Target, a DUF1840 domain-containing protein from Pseudomonadota: MLVTFKSHASADVIMFGDAAKKLVGILGKDPADAKGIVTVQQLPEAIARLKAAIEEERARQAELERQRSHADEEAEKEAGNTGMAAPVGLAQRAWPLLAMLEESLREETPVVWGV

Starting minibinder, 63 residues: SKERIIIDDYLWRYAMFMKEAFKKGISGEEGLRLFQKFPRRYAADQPKYLKRAEEKLEEELNK

Here is the predicted structure of the unmutated complex.
């Protein structure tokens, strides 16, 4: 199932529903709702929440990478993780949505999804 | 699954491409046409999954 985020200030951001629900919760909205909105008044807080979550995820990934040995990296490659398409992390998935929120704040227009 | 990974990557690439297109004042319809015009080298060995990703994007944009 796919979820589409929309704003007049940005092109649509489309992702799988499980990733979208995680991001919706981070924005301070209820992931159980089929549709939602971040109003212009809510955009500054939503942006701050998403930035913090992205930074936290990047910090955790960086710490895990520091703990990994070269042998672990080789085992991961041998397990088939070296394909052209690796799974997209939450921080990477969030980046286009963060850009949409920031443009929406600049243009004073809300962000909606599920509509 | 490899299908989900490719679809996920395609949708992400669409979002990143359209972000730049919007900065240049390119409409959503024209931007989509440009995005789909260029060769999709990042999954060229998986044409079935690329086609499914294209179909899913178009379906979502037409809703």
């Amino acid at each position: 199932m796919l979820v589409t985020f929309k704003s007049h200030a940005s092109a649509d951001v489309i992702m799988f529903g499980d990733a979208a629900k995680k991001l919706v919760g981070i924005l301070g909205k209820d992931p159980a709702d089929a549709k939602g909105i971040v109003t212009v008044q809510q955009l500054p807080e939503a942006i701050a929440r998403l930035k913090a979550a992205i930074e936290e995820e990047r910090a955790r990934q960086a710490e895990l990478e520091r703990q990994r040995s070269h042998a672990d990296e080789e085992a991961e490659k041998e397990a088939g993780n070296t394909g052209m398409a690796a799974p997209v992390g939450l921080a990477q998935r969030a980046w286009p949505l963060l850009a949409m929120l920031e443009e929406s704040l600049r243009e004073e227009t809300p962000v909606v999804w599920g509509v | 699954s490899k299908e989900r990974i490719i679809i996920d990557d395609y949708l992400w690439r669409y979002a990143m491409f359209m972000k730049e297109a919007f900065k240049k004042g390119i409409s959503g319809e024209e931007g989509l046409r440009l995005f789909q015009k260029f060769p999709r080298r990042y999954a060229a060995d998986q044409p079935k999954y690329l086609k499914r990703a294209e179909e899913k994007l178009e379906e979502e944009l037409n809703k």

The site comprised target strand residues (L2 to T4, V13 to F16), a loop (H8 to D12) and helical residues including D18, Q92, R93, W95 and P96. The binder met it mainly through helix 1, supported by helix 3. All structures, and all judgments of whether binding rose, fell or held, were computed rather than measured. Each step was compared with the baseline, the best design up to that point.

Step 1 made L61N in helix 3, where leucine rested against target D12 and I14. The binder bearing it was predicted to fall far short of the baseline. No reliable binding pose emerged, possibly because the polar amide replaced a nonpolar contact with target I14.

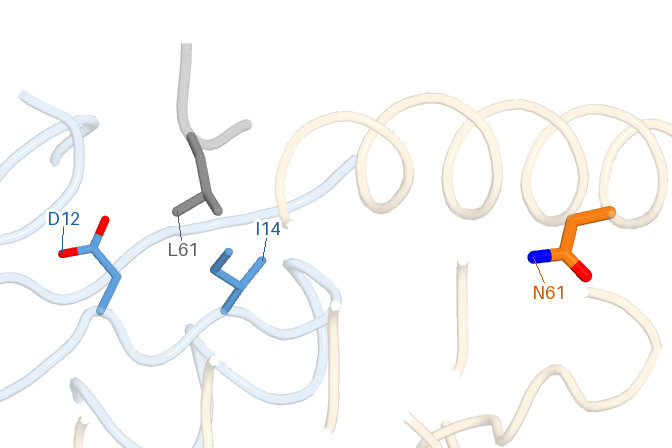
L61N overlaid on the earlier pose, with the old side chain gray, the new one orange and target D12 and I14 blue. In every panel, a dashed line is a polar contact in that particular model; the text follows the consensus of the predictions, so the two can differ.

Step 2, R4M, replaced a helix 1 arginine that lay against target F16 and formed a salt bridge with target D18. It amounted to a large downgrade in predicted binding. The complex could not be modelled with confidence, and losing the charge pair may have mattered in this background.

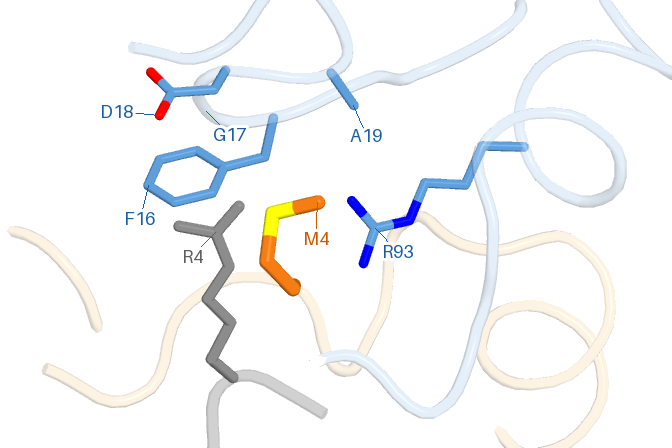
R4M with target F16, D18 and R93.

Step 3 combined D8Y and M16W in helix 1. The aspartate had touched target F16 and V88 and paired with target R93, while the methionine met target W95 and P96. Predicted engagement of the target waned sharply, leaving no dependable pose. Added bulk or the lost salt bridge could have been responsible, but neither substitution was tested alone.

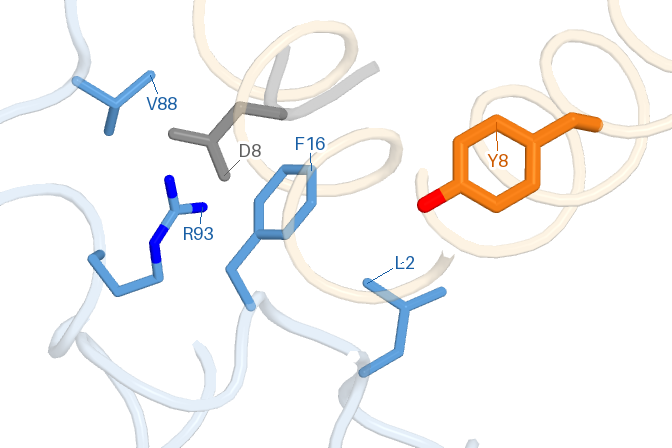
D8Y overlaid on the earlier pose, with target L2, F16, V88 and R93.

Step 4, A15N, changed a helix 1 alanine that touched target P96. The variant was predicted to be a much stronger binder and became the baseline. Asparagine kept that contact, reached target V13 and hydrogen-bonded to the backbone of target I14, probably anchoring the helix to the strand. Nearby, binder L11 shifted from target I14 to target M15 and F16.

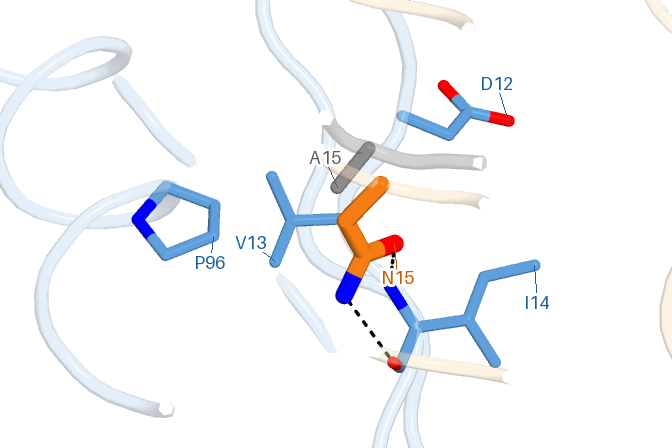
A15N with target D12, V13, I14 and P96.

Step 5, R4L, removed the arginine that contacted target F16 and D18 and sat near the like charge of target R93. Introducing it gave far looser modelled binding. Leucine still met target F16, but the salt bridge vanished and binder L11 lost its own contact with that ring. Either loss may have counted on this baseline.

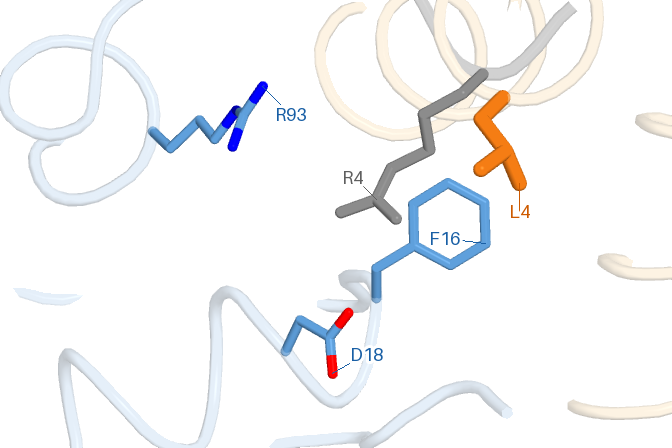
R4L with target F16, D18 and R93.

Step 6 made I7N, at a helix 1 isoleucine lying against target F16. The resulting binder greatly underperformed the baseline in the prediction and could not be placed reliably. The aromatic ring probably favored a nonpolar neighbor.

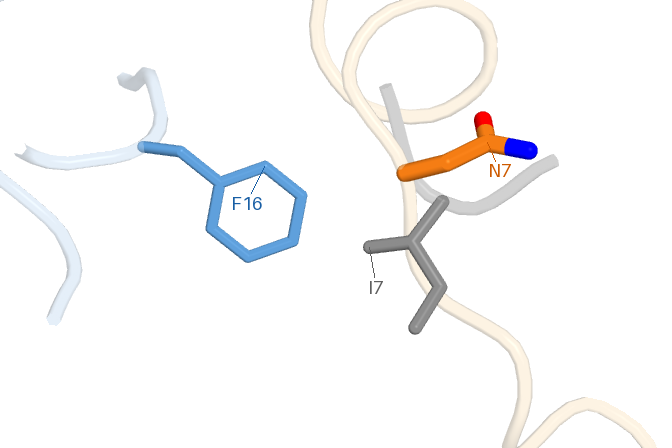
I7N with target F16.

Step 7, N15Y, replaced the asparagine that touched target V13 and P96 and bonded to the target I14 backbone. This was a severe downgrade to computed binding, with no credible pose. Tyrosine was probably too large to fit there and reproduce the hydrogen bond.

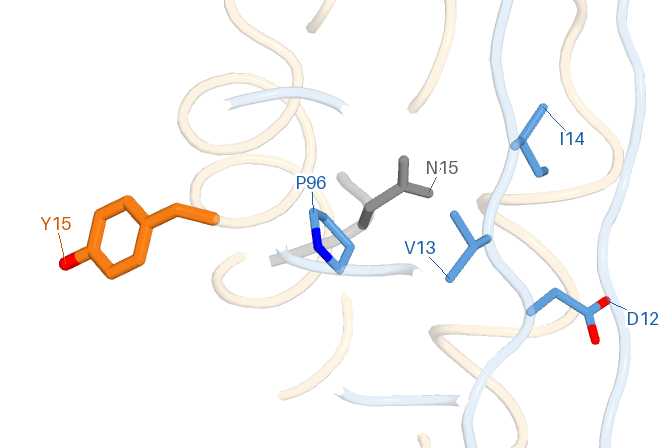
N15Y overlaid on the earlier pose, with target V13, I14 and P96.

Step 8 paired N15Y, at the same asparagine, with M18L, at a helix 1 methionine that only grazed target A11. Modelled engagement again waned steeply, and the pose was uncertain. N15Y alone had done likewise, so M18L offered no evident rescue.

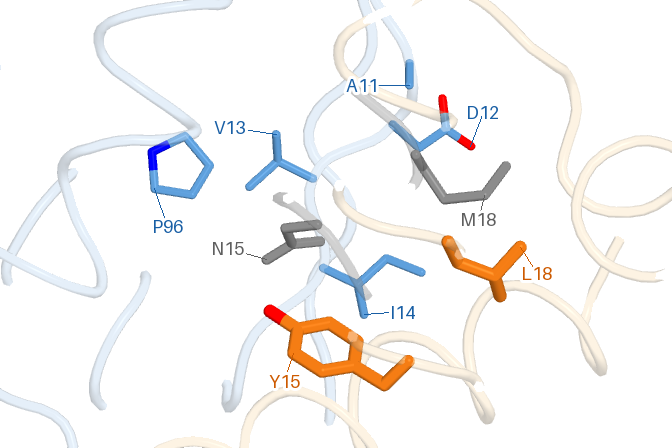
N15Y and M18L overlaid on the earlier pose, with target A11, V13, I14 and P96.

Step 9, I6F, altered a helix 1 position with no consistent target contact. The variant was a stronger predicted binder and was carried forward. Phenylalanine made no lasting contact either, and binder K2 lost its contact with target M84, so the contacts did not explain the gain.

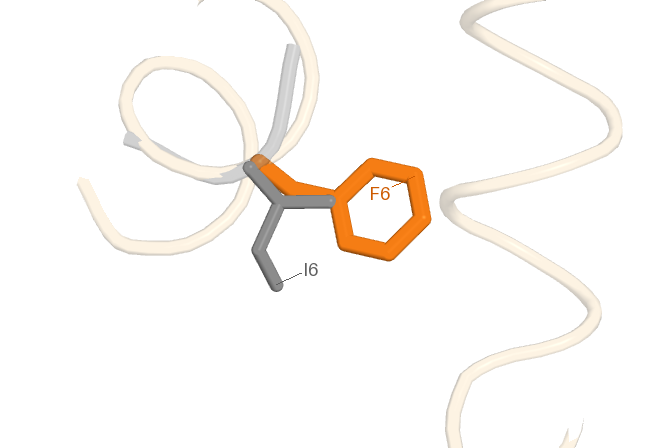
I6F, with no target residue near enough to be drawn.

Step 10 combined F22V and E60V. The helix 1 phenylalanine had covered target A9, S10 and A11, and the helix 3 glutamate had lain along target L2 and I14 while hydrogen-bonding to target T4. With both introduced, predicted binding was much looser. Binder V22 retained only target A11, and binder V60 only target L2. Shorter reach and the missing hydrogen bond were plausible causes, though their shares could not be separated.

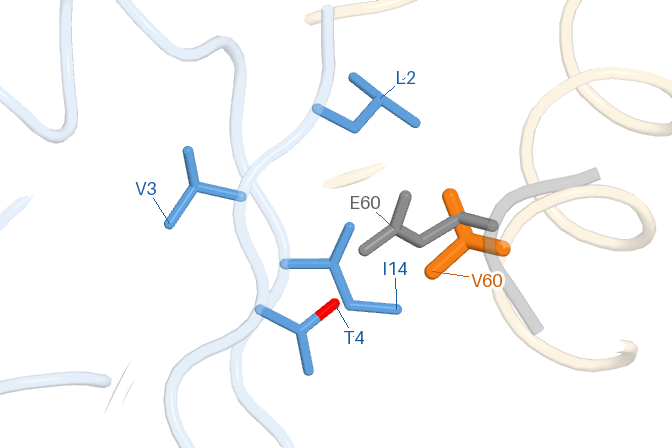
E60V with target L2, V3, T4 and I14.

Step 11, F22H, exchanged the ring covering target A9 to A11. This binder was predicted to perform much like the baseline, which was retained. Histidine kept target S10 and A11, suggesting that a smaller, more polar ring could cover the loop adequately.

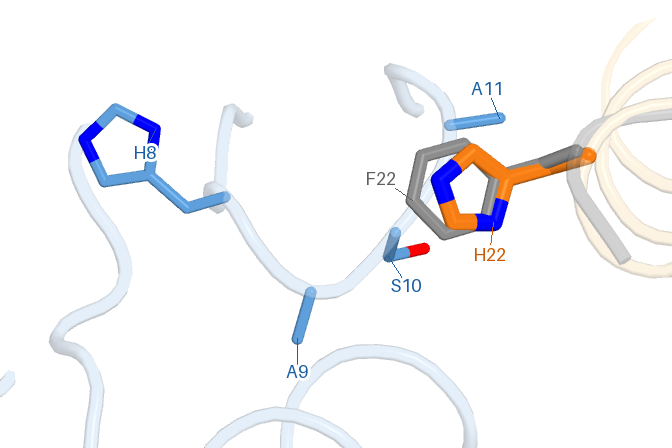
F22H with target H8, A9, S10 and A11.

Step 12, E60S, shortened the glutamate that met target L2, T4 and I14. It counted as a downgrade to predicted binding. Serine preserved the hydrogen bond to target T4 but lost both nonpolar neighbors, implying that the length of glutamate also contributed.

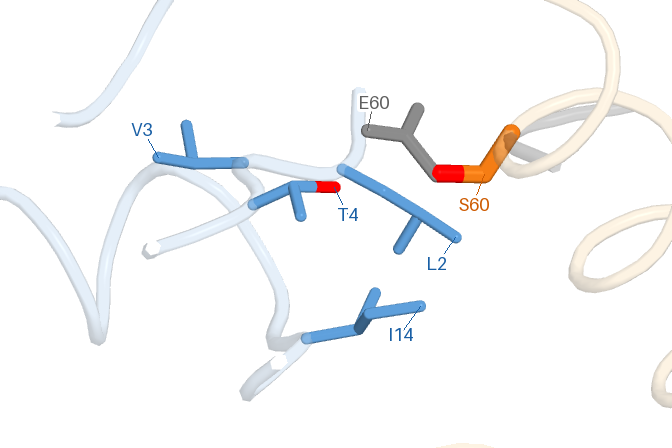
E60S with target L2, V3, T4 and I14.

Step 13 made L11H in helix 1, where leucine nestled among target L2, M15 and F16. Computed engagement fell steeply, and no trustworthy pose was found. This hydrophobic patch probably accommodated a polar ring poorly.

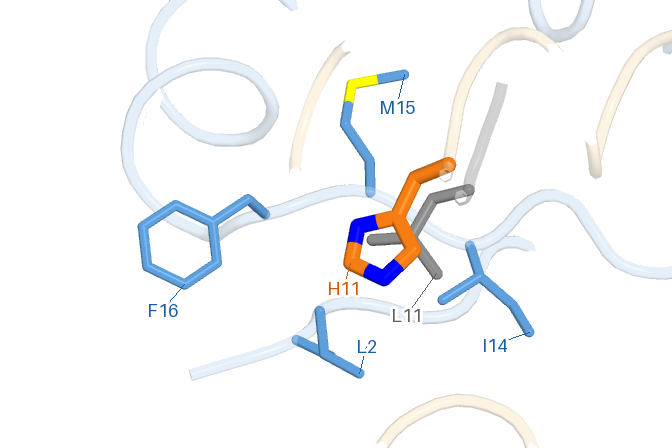
L11H with target L2, I14, M15 and F16.

Step 14, N15V, again replaced the asparagine beside target V13, I14 and P96. The variant was predicted to be a far weaker binder and lacked a well-defined pose. The valine side chain cannot hydrogen-bond, so loss of the backbone bond offered an explanation common to valine and tyrosine.

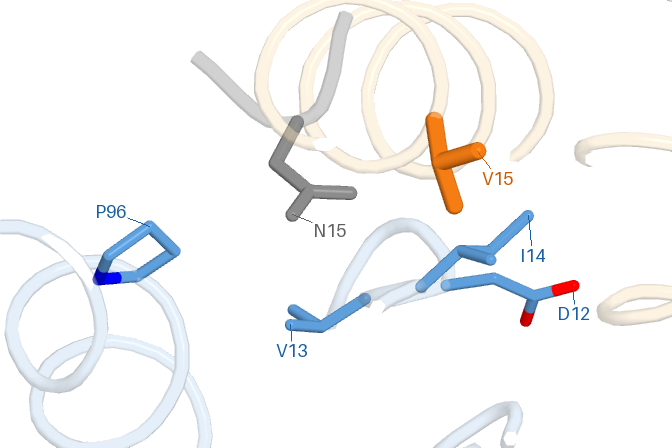
N15V overlaid on the earlier pose, with target V13, I14 and P96.

Step 15 combined G28Q and P39M in helix 2, where neither original residue made a persistent target contact. Introducing them gave tighter predicted binding, and both entered the baseline. Binder Q28 only brushed target D12, and binder M39 had no stable partner on the target. Elsewhere, binder K56 gained contact with target L2, and binder K19 lost a salt bridge to target E103. Replacing glycine and proline may have steadied the helix, but neither substitution could be credited individually.

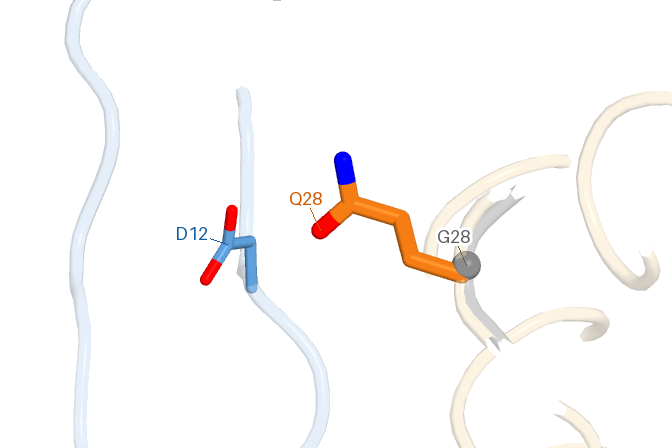
G28Q with target D12.

Step 16, R4V, returned to the arginine touching target F16 and paired with target D18. The binder bearing it performed about like the baseline in the prediction and was not adopted. Valine kept target F16 without the salt bridge, while binder L11 and K56 lost contact with that ring and binder M16 gained target P96. The charge pair therefore appeared dispensable here. The contacts did not explain why valine fared differently from methionine and leucine, which were tested on earlier baselines.

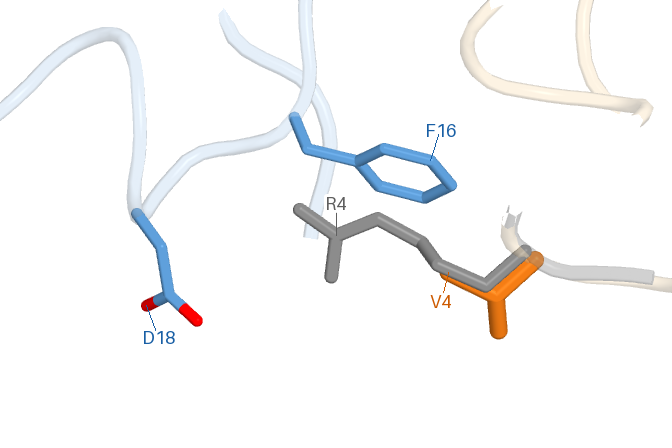
R4V with target F16 and D18.

Step 17, K56M, changed a helix 3 lysine lying across target L2 and F16. Predicted engagement persisted essentially unchanged, and the baseline stood. Methionine kept both contacts, suggesting that chain length mattered there more than charge.

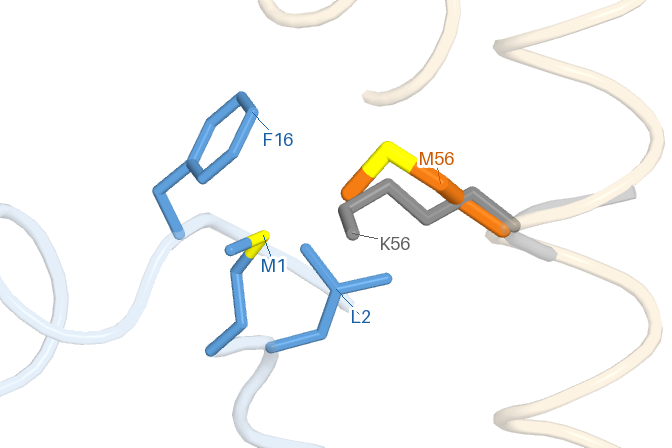
K56M with target M1, L2 and F16.

The best design overall carried I6F, A15N, G28Q and P39M. Its interface was modelled with confidence, and it was predicted to bind far better than the start.

Final sequence: SKERIFIDDYLWRYNMFMKEAFKKGISQEEGLRLFQKFMRRYAADQPKYLKRAEEKLEEELNK

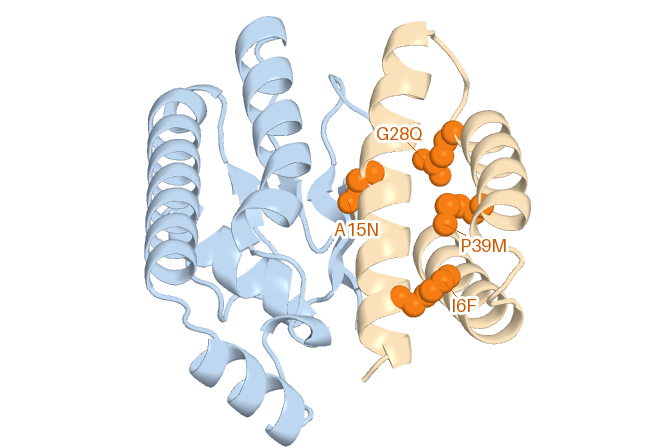
The final complex, with the target pale blue, the binder pale orange and side chains that differ from the start as orange spheres.

Taken together, the predictions favored asparagine at binder position 15, hydrogen-bonded to the target I14 backbone, and nonpolar side chains at positions 7 and 11 against the patch around target F16. Position 60 was best served by glutamate, which could bond to target T4 while lying along target L2 and I14, and position 61 by leucine rather than asparagine. Position 22 accepted phenylalanine or histidine over the target loop, and position 56 accepted lysine or methionine. Arginine was the safest choice at position 4, although valine matched it on the last baseline. Binder D8 paired with target R93, and binder W12 bonded to the target Q92 backbone, but neither contribution was isolated. Outside the main contacts, the predictions favored binder F6 and the Q28 and M39 pair. They disfavored the polar replacements tried at positions 7, 11 and 61, tyrosine or valine at 15, a short side chain at 60, methionine or leucine at 4, and large aromatics placed together at 8 and 16.